Mutating a nanobody against a HigA family antidote protein

The target is an addiction module antidote protein of the HigA family, from Acidobacteriota.

Target sequence: MVMQEGNIQRRVRPTHPGAVLRHMLEELTTDERDQFATLTPKELAKRLGVPARAINELIHERRAMTADMAIRLSRVFKTTPDIWMNLQKAVDLWDAAQANKNQYAKLRPIAA

Starting nanobody, numbered sequentially along the chain: EVQLVESGGGLVQAGGSLRLSCVASGITRLGFFMAWYRQPPGNERDWVATIVGGDELYADSVKGRFTVSRDNAKNTLYLQMNSLEPEDTATYYCWDLKHQIWGQGTLVTVSS

Folding the sequences together gives this model.
């Protein structure tokens, strides 16, 4: 008896990196500690050297996290670009799997 | 004042397990985006794992061996490390994106 292969367990969509950024901006504006200036999407875009639309589209998950944006964000927030890129990778794989589930199910491994 | 304190490091033989803890103080709850990094001797910090909302992300080198989790009642982030290898030897750091702070680190040494 052979275990069935190829089935991917369904799970909730991974958190988009733009949602992470949006959540952080919201927490900064409500933090009672007042150690940070309020950082609007427009002000963040200025610090990053990008158009405000790029940040607005990112935080509303209409734009993918790119390597360029990941590097820029990592300089400002002292993260590594890998965190941002891995969040995007997870979303991209999940979205593709959902959109093309039947097509991928037809693919077979190369026989030895 | 927000502080992160890691603990649980030590000397362990290859193949062994350790659980690291990161206790957050000065906040009412853990941030939405928390991560573990590690710094091998003489090298830069490398990303290990992230917990963001309800999602867990792992570096390829630790997938299947490490598990990140949180206990919000204790304001504590955990890293369960199984099947440890000598290359896992490093000082492990907890990181909070919202507050942009690091803990002081806990040393893990894996002997062959």
């Amino acid at each position: 008896m052979v275990m069935q292969e190829g089935n991917i367990q369904r799970r909730v969509r991974p958190t988009h990196p733009g949602a992470v950024l949006r959540h952080m901006l919201e927490e900064l504006t409500t933090d009672e500690r007042d150690q940070f200036a309020t950082l609007t999407p427009k002000e963040l875009a200025k610090r990053l050297g990008v158009p405000a639309r790029a940040i607005n589209e990112l935080i509303h998950e209409r734009r993918a996290m790119t390597a360029d944006m990941a590097i820029r964000l990592s300089r400002v927030f002292k993260t590594t670009p890998d965190i941002w890129m891995n969040l995007q990778k997870a979303v991209d794989l999940w979205d593709a799997a959902q959109a093309n589930k039947n097509q991928y199910a037809k693919l077979r491994p190369i026989a030895a | 004042e927000v502080q992160l304190v890691e603990s649980g490091g030590g000397l362990v033989q290859a193949g062994g397990s350790l659980r690291l803890s990161c206790v957050a103080s000065g906040i009412t709850r853990l941030g939405f985006f928390m991560a573990w990094y590690r710094q091998p001797p003489g090298n830069e910090r490398d990303w290990v794992a992230t917990i963001v909302g309800g999602d867990e992300l792992y570096a390829d080198s630790v997938k299947g061996r490490f598990t990140v989790s949180r206990d919000n009642a204790k304001n504590t982030l955990y890293l369960q490390m199984n099947s440890l290898e000598p290359e896992d030897t490093a000082t492990y750091y907890c990181w909070d994106l919202k507050h942009q702070i690091w803990g002081q680190g806990t040393l893990v040494t894996v002997s062959s």

All structures and binding changes here are computational predictions, and none has been checked by experiment.

The nanobody's W95, in CDR3, rests against target K78 and T79, so what does W95→M do? It is predicted to leave binding about the same, and W95 stays. Methionine keeps the T79 contact and loses K78, which suggests that the large ring is not essential.

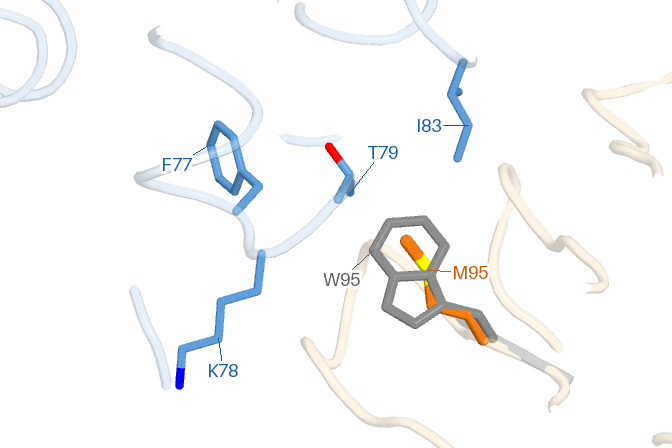
W95→M near target K78 and T79, with the old side chain in gray, the new one in orange and target residues in blue. Only one of the repeated predictions is pictured each time, with dashes for its possible hydrogen bonds; the text goes by what most predictions agree on, which may be fewer bonds.

What about L97→I, at a CDR3 leucine that touches target M24 and F77? Predicted binding hardly moves, and the mutation is dropped. Isoleucine holds both contacts and adds target T79. Nearby, binder W95 loses T79 and binder F33 gains target M24, so the changes may balance.

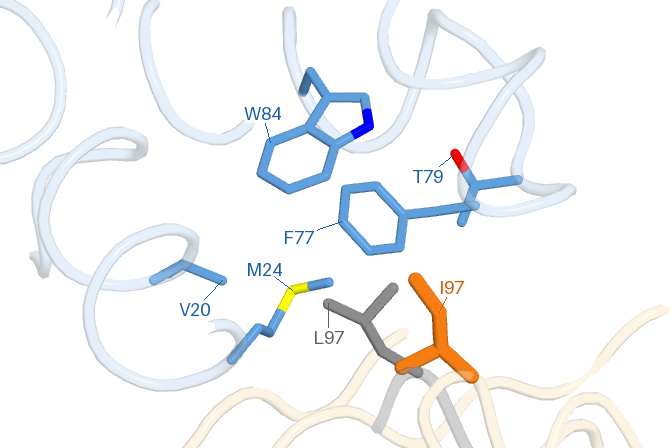
L97→I beside target M24, F77 and T79.

In CDR2, D55 hydrogen-bonds to the backbone and side chain of target T15. How does D55→R fare? It is predicted to diminish binding and is set aside. The arginine cannot be placed reliably, but it probably cannot accept hydrogen bonds as aspartate does.

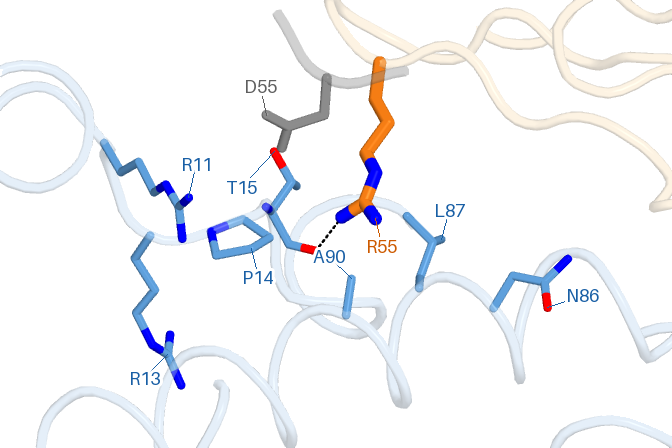
D55→R with target R11, R13, P14 and T15.

The ring of F33, in CDR1, lies against target V20 and I83. What follows from F33→M? This step is predicted to boost binding, giving a new best design so far. Methionine keeps both contacts and reaches target L87, while binder L97 gains target W84. A flexible hydrophobic chain may fit among these helix residues better than a rigid ring.

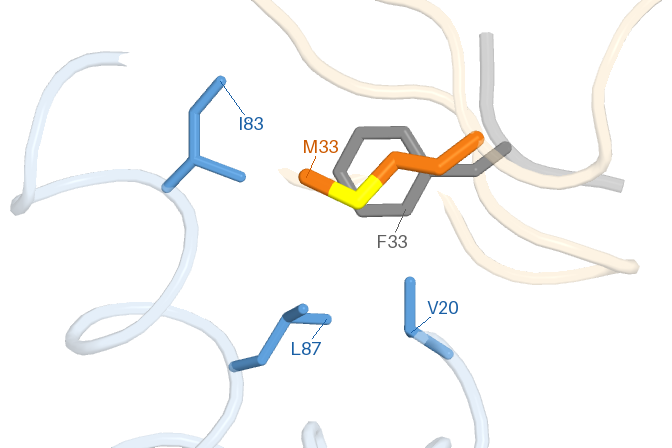
F33→M among target V20, I83 and L87.

With M33 in place, binder L97 touches target M24, F77 and W84. What happens with L97→K? The mutation is predicted to diminish binding sharply, so leucine remains. No dependable placement emerges for the lysine. A likely cause is the cost of taking a charged group out of water and setting it among hydrophobic side chains.

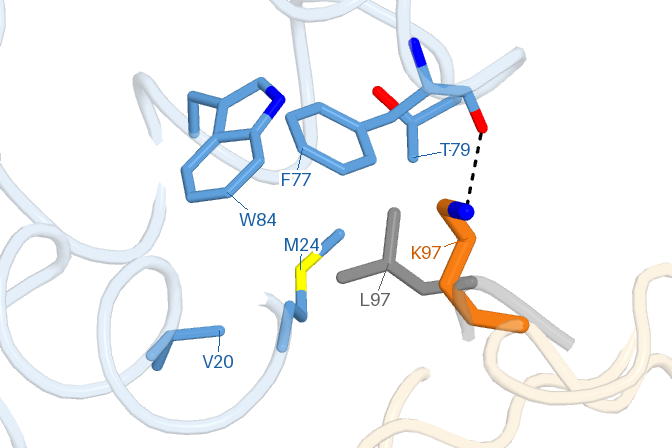
L97→K near target M24, F77 and W84.

In the best design so far, D55 forms a salt bridge with target R10 as well as its hydrogen bonds to T15. What does D55→L do? It is predicted to diminish binding and is not kept. Leucine touches T15 but can make neither kind of polar interaction, which probably explains the decline. Elsewhere, binder T50 gains target I83, while binder M33, Y37 and W47 lose interactions with target V20, T80 and N86, respectively.

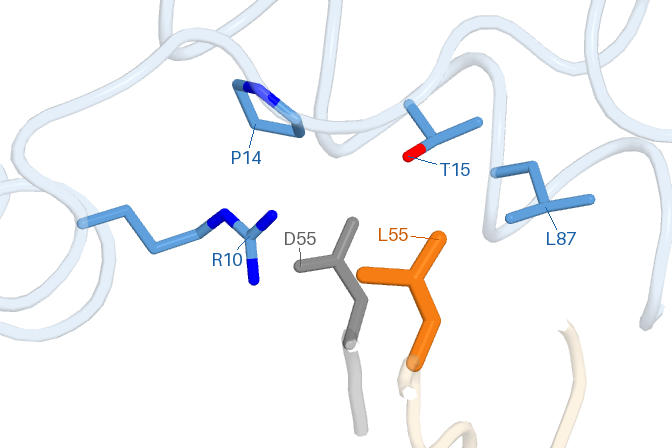
D55→L beside target R10 and T15.

How does L97→F fare where the binder's leucine meets target M24, F77 and W84? Computed binding is much the same, and leucine stays. The ring contacts M24 and F77 but not W84. Binder M33 also loses target V20, and binder Y37 its hydrogen bond to target T80. The site seems to tolerate extra bulk without rewarding it.

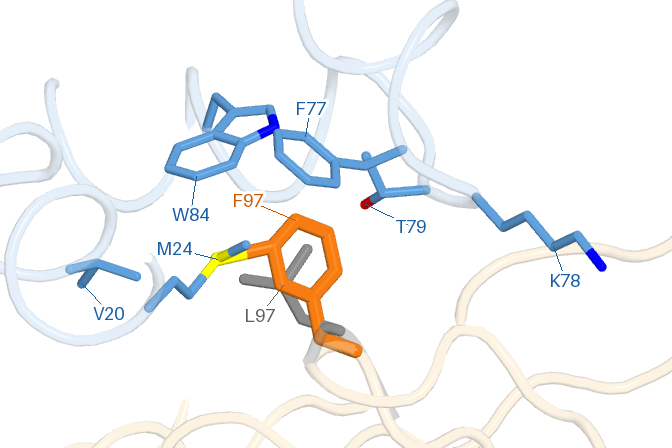
L97→F with target M24, F77 and W84.

I27, in CDR1, only grazes target D34. What comes of I27→K? The step is predicted to be neutral and is not carried forward. Although lysine could in principle pair with aspartate, it makes no lasting contact with the target. Binder Q100 picks up target F36, with no evident benefit.

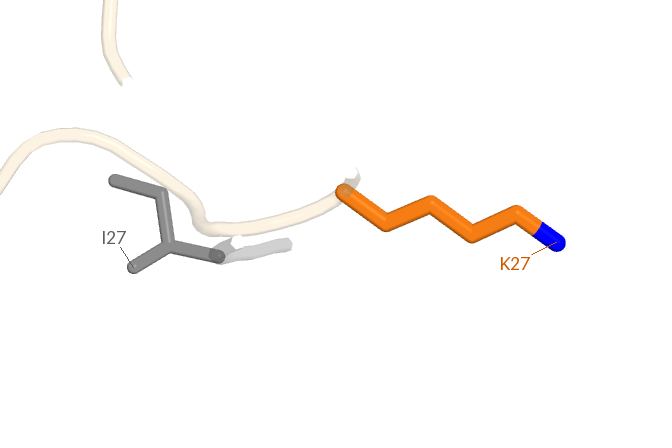
I27→K, with the old binder laid onto the new pose and no target residue near enough to draw.

What if D55→W replaces the binder aspartate that pairs with target R10 and hydrogen-bonds to T15? This is predicted to diminish binding, so D55 is retained. Tryptophan lies against target N7, R10 and P14, but that packing apparently does not repay the lost salt bridge and hydrogen bonds.

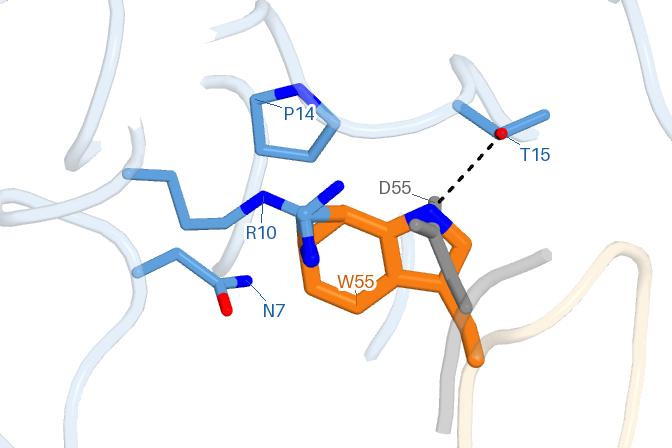
D55→W near target N7, R10, P14 and T15.

What does L97→P do, given the binder leucine's contacts with target M24, F77 and W84? Predicted binding stays about level, and proline is not adopted. It touches target T79 instead, and the nanobody shifts. Binder V2 and K98 gain target F36 and L28, while binder F32, Y37 and W47 lose interactions with target E27, T80 and N86. The new arrangement may offset what is lost.

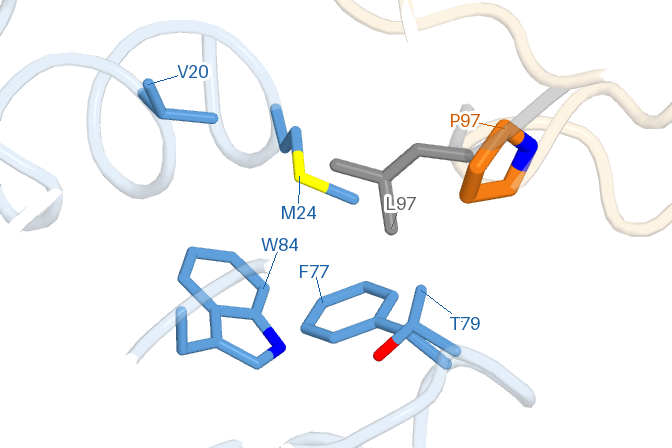
L97→P with target M24, F77, T79 and W84.

G31, in CDR1, makes only glancing contact with target E27. Does G31→A change anything? No real change in binding is predicted, and glycine stays. Alanine meets E27 just as lightly, so its methyl group seems to find little to do.

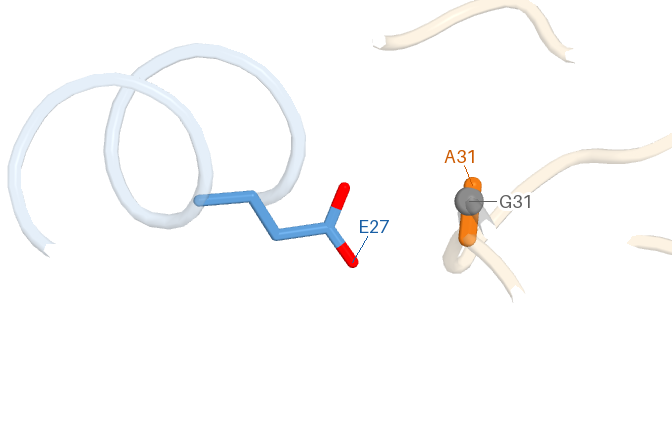
G31→A beside target E27.

The neighboring binder residue, L30, also just brushes target E27. What is the effect of L30→A? Modelled binding is essentially unchanged, and the best design so far stands. Alanine keeps the same faint contact, suggesting that most of the leucine contributes little to the interface.

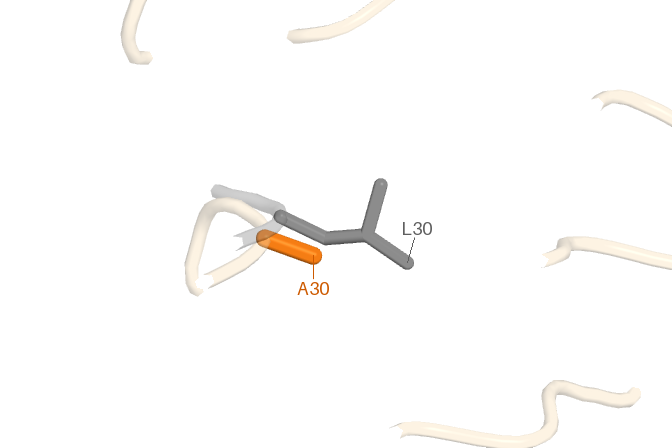
L30→A, with no target residue close enough to show.

How does D55→S fare in place of the binder's link to target R10 and T15? It is predicted to diminish binding and is discarded. Serine keeps the hydrogen bond to the T15 backbone but loses the side-chain bond and the salt bridge. The nanobody also moves, and its L97 loses target W84. A small, neutral polar group appears to do only part of a carboxylate's job.

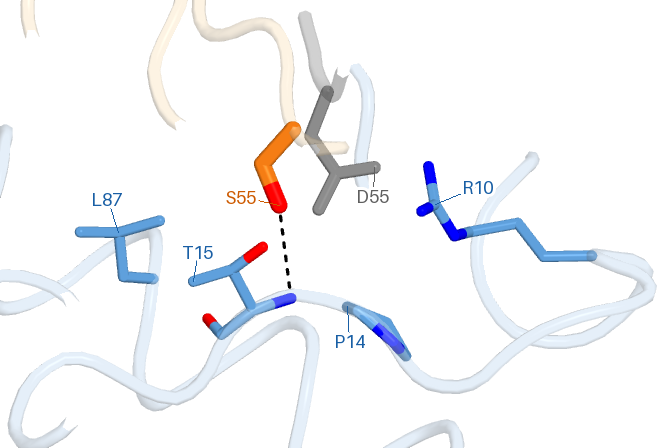
D55→S near target R10 and T15.

What happens when L97→Q replaces the binder leucine lying against target M24, F77 and W84? The mutation is predicted to boost binding and joins M33 in the best design so far. Glutamine gives up W84 but still touches M24 and F77, and it adds a hydrogen bond to the F77 backbone. Binder M33 trades target V20 for M24, binder T50 and L57 gain target I83, and binder Y37 loses its hydrogen bonds to target T80. The gain plausibly comes from combining packing with a hydrogen bond while avoiding the charge that lysine brings.

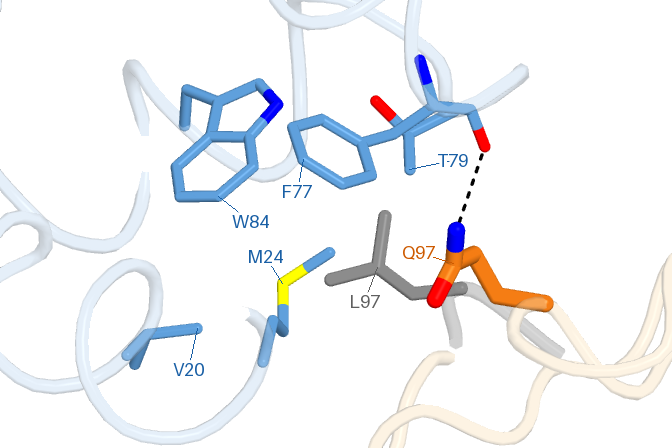
L97→Q beside target M24, F77 and W84.

Binder D55 now rests against target T15, hydrogen-bonds to it and pairs with target R10. What does D55→E do? It is predicted to boost binding and is carried forward with M33 and Q97. Glutamate preserves all of those interactions and also reaches target L87. Its extra methylene seems to add packing while keeping the carboxylate that arginine, leucine, tryptophan and serine all lack.

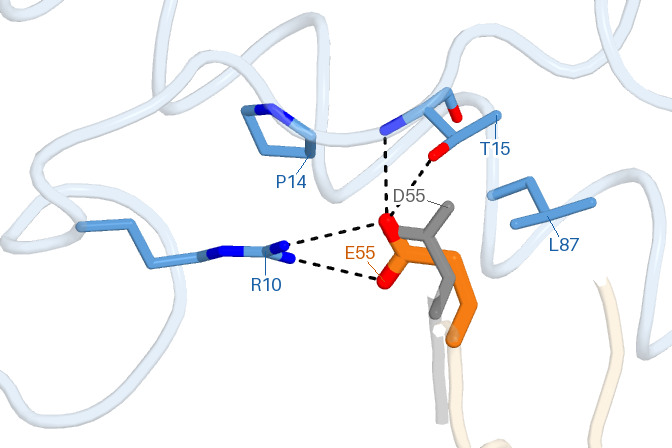
D55→E with target R10, T15 and L87.

G54, in CDR2, has no persistent contact with the target. What follows from G54→P? Binding is predicted to hold steady, so glycine remains. Proline brushes target T15, binder W95 gains target T79, and binder F32 loses target M24. The loop seems to accept a stiffer residue without profiting from it.

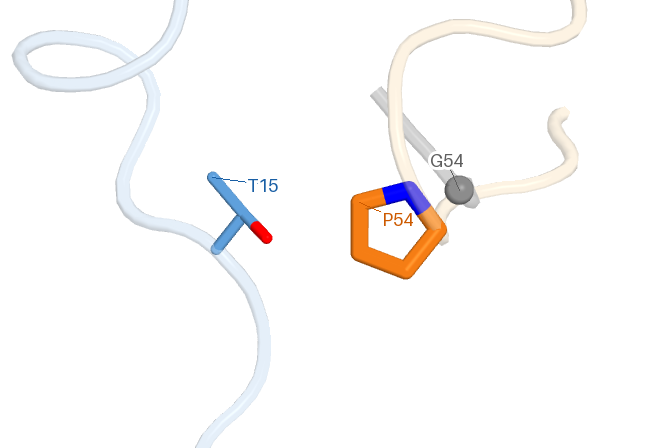
G54→P near target T15.

In the best design so far, W95 leans on target K78. How does W95→Q fare? The predicted effect on binding is negligible, and tryptophan stays. Glutamine hydrogen-bonds to the K78 backbone, but binder Q97 loses its packing against target M24 and F77, which may cancel the gain.

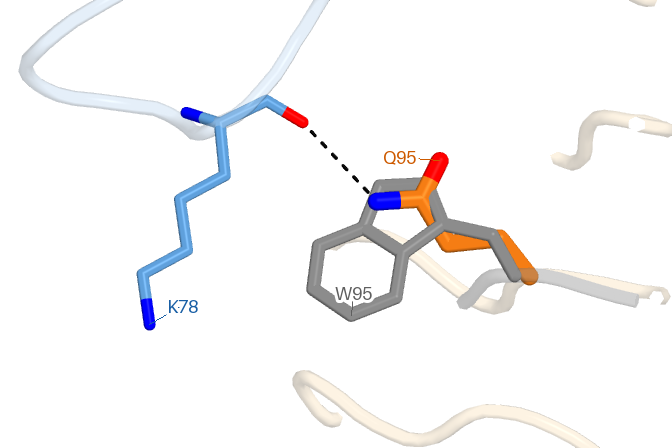
W95→Q beside target K78.

Binder M33 now touches target M24, T79 and I83. What does restoring the original residue with M33→F do? The step is predicted to diminish binding, so methionine is kept. Phenylalanine touches the same residues, so the contacts alone do not explain the difference, though it agrees with the earlier preference for methionine here.

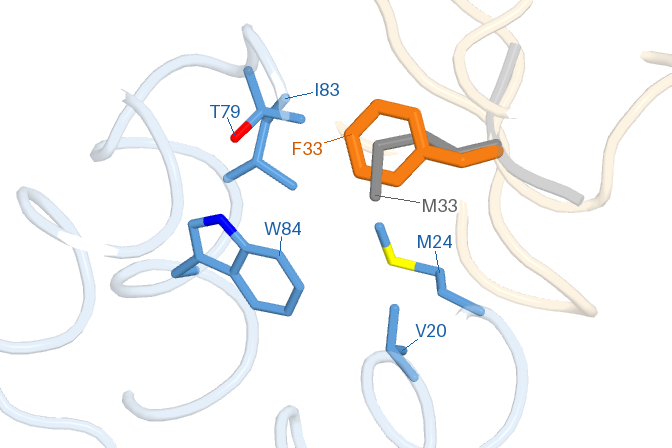
M33→F among target M24, T79 and I83.

The best design overall carries F33→M/D55→E/L97→Q. Together these mutations are predicted to boost binding greatly over the start, and the interface is modelled with confidence.

Final sequence: EVQLVESGGGLVQAGGSLRLSCVASGITRLGFMMAWYRQPPGNERDWVATIVGGEELYADSVKGRFTVSRDNAKNTLYLQMNSLEPEDTATYYCWDQKHQIWGQGTLVTVSS

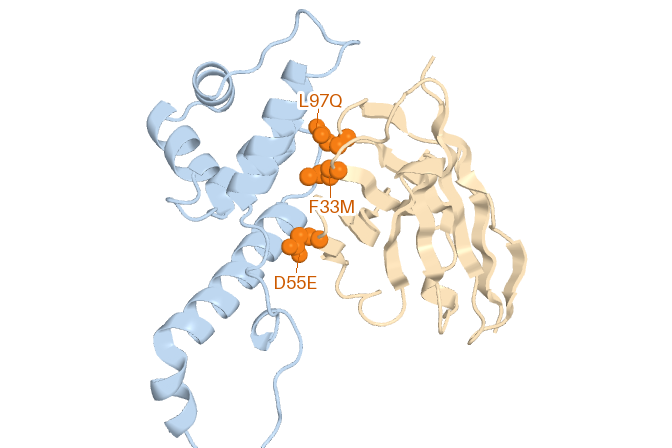
The whole final complex, with the target in pale blue, the binder in pale orange and the side chains that differ from the start as orange spheres.

What does this target want from a binder? The predictions favor flexible, uncharged side chains against its hydrophobic helix surface: methionine at binder position 33, against target M24 and I83, and glutamine at 97, which touches target M24 and F77 and hydrogen-bonds to the F77 backbone. At binder position 55 they favor an acid to engage target R10 and T15, preferably glutamate, which also reaches L87. Around these, binder F32, Y37, W47, T50, V52 and L57 supply packing, while K98 and Q100 make polar contacts with target D31 and K78, although none of these supporting positions is varied here.

The predictions argue against losing the acid at binder position 55, returning to phenylalanine at 33 and, above all, placing lysine at 97. The mutations tried at 27, 30, 31, 54 and 95 make little predicted difference to binding.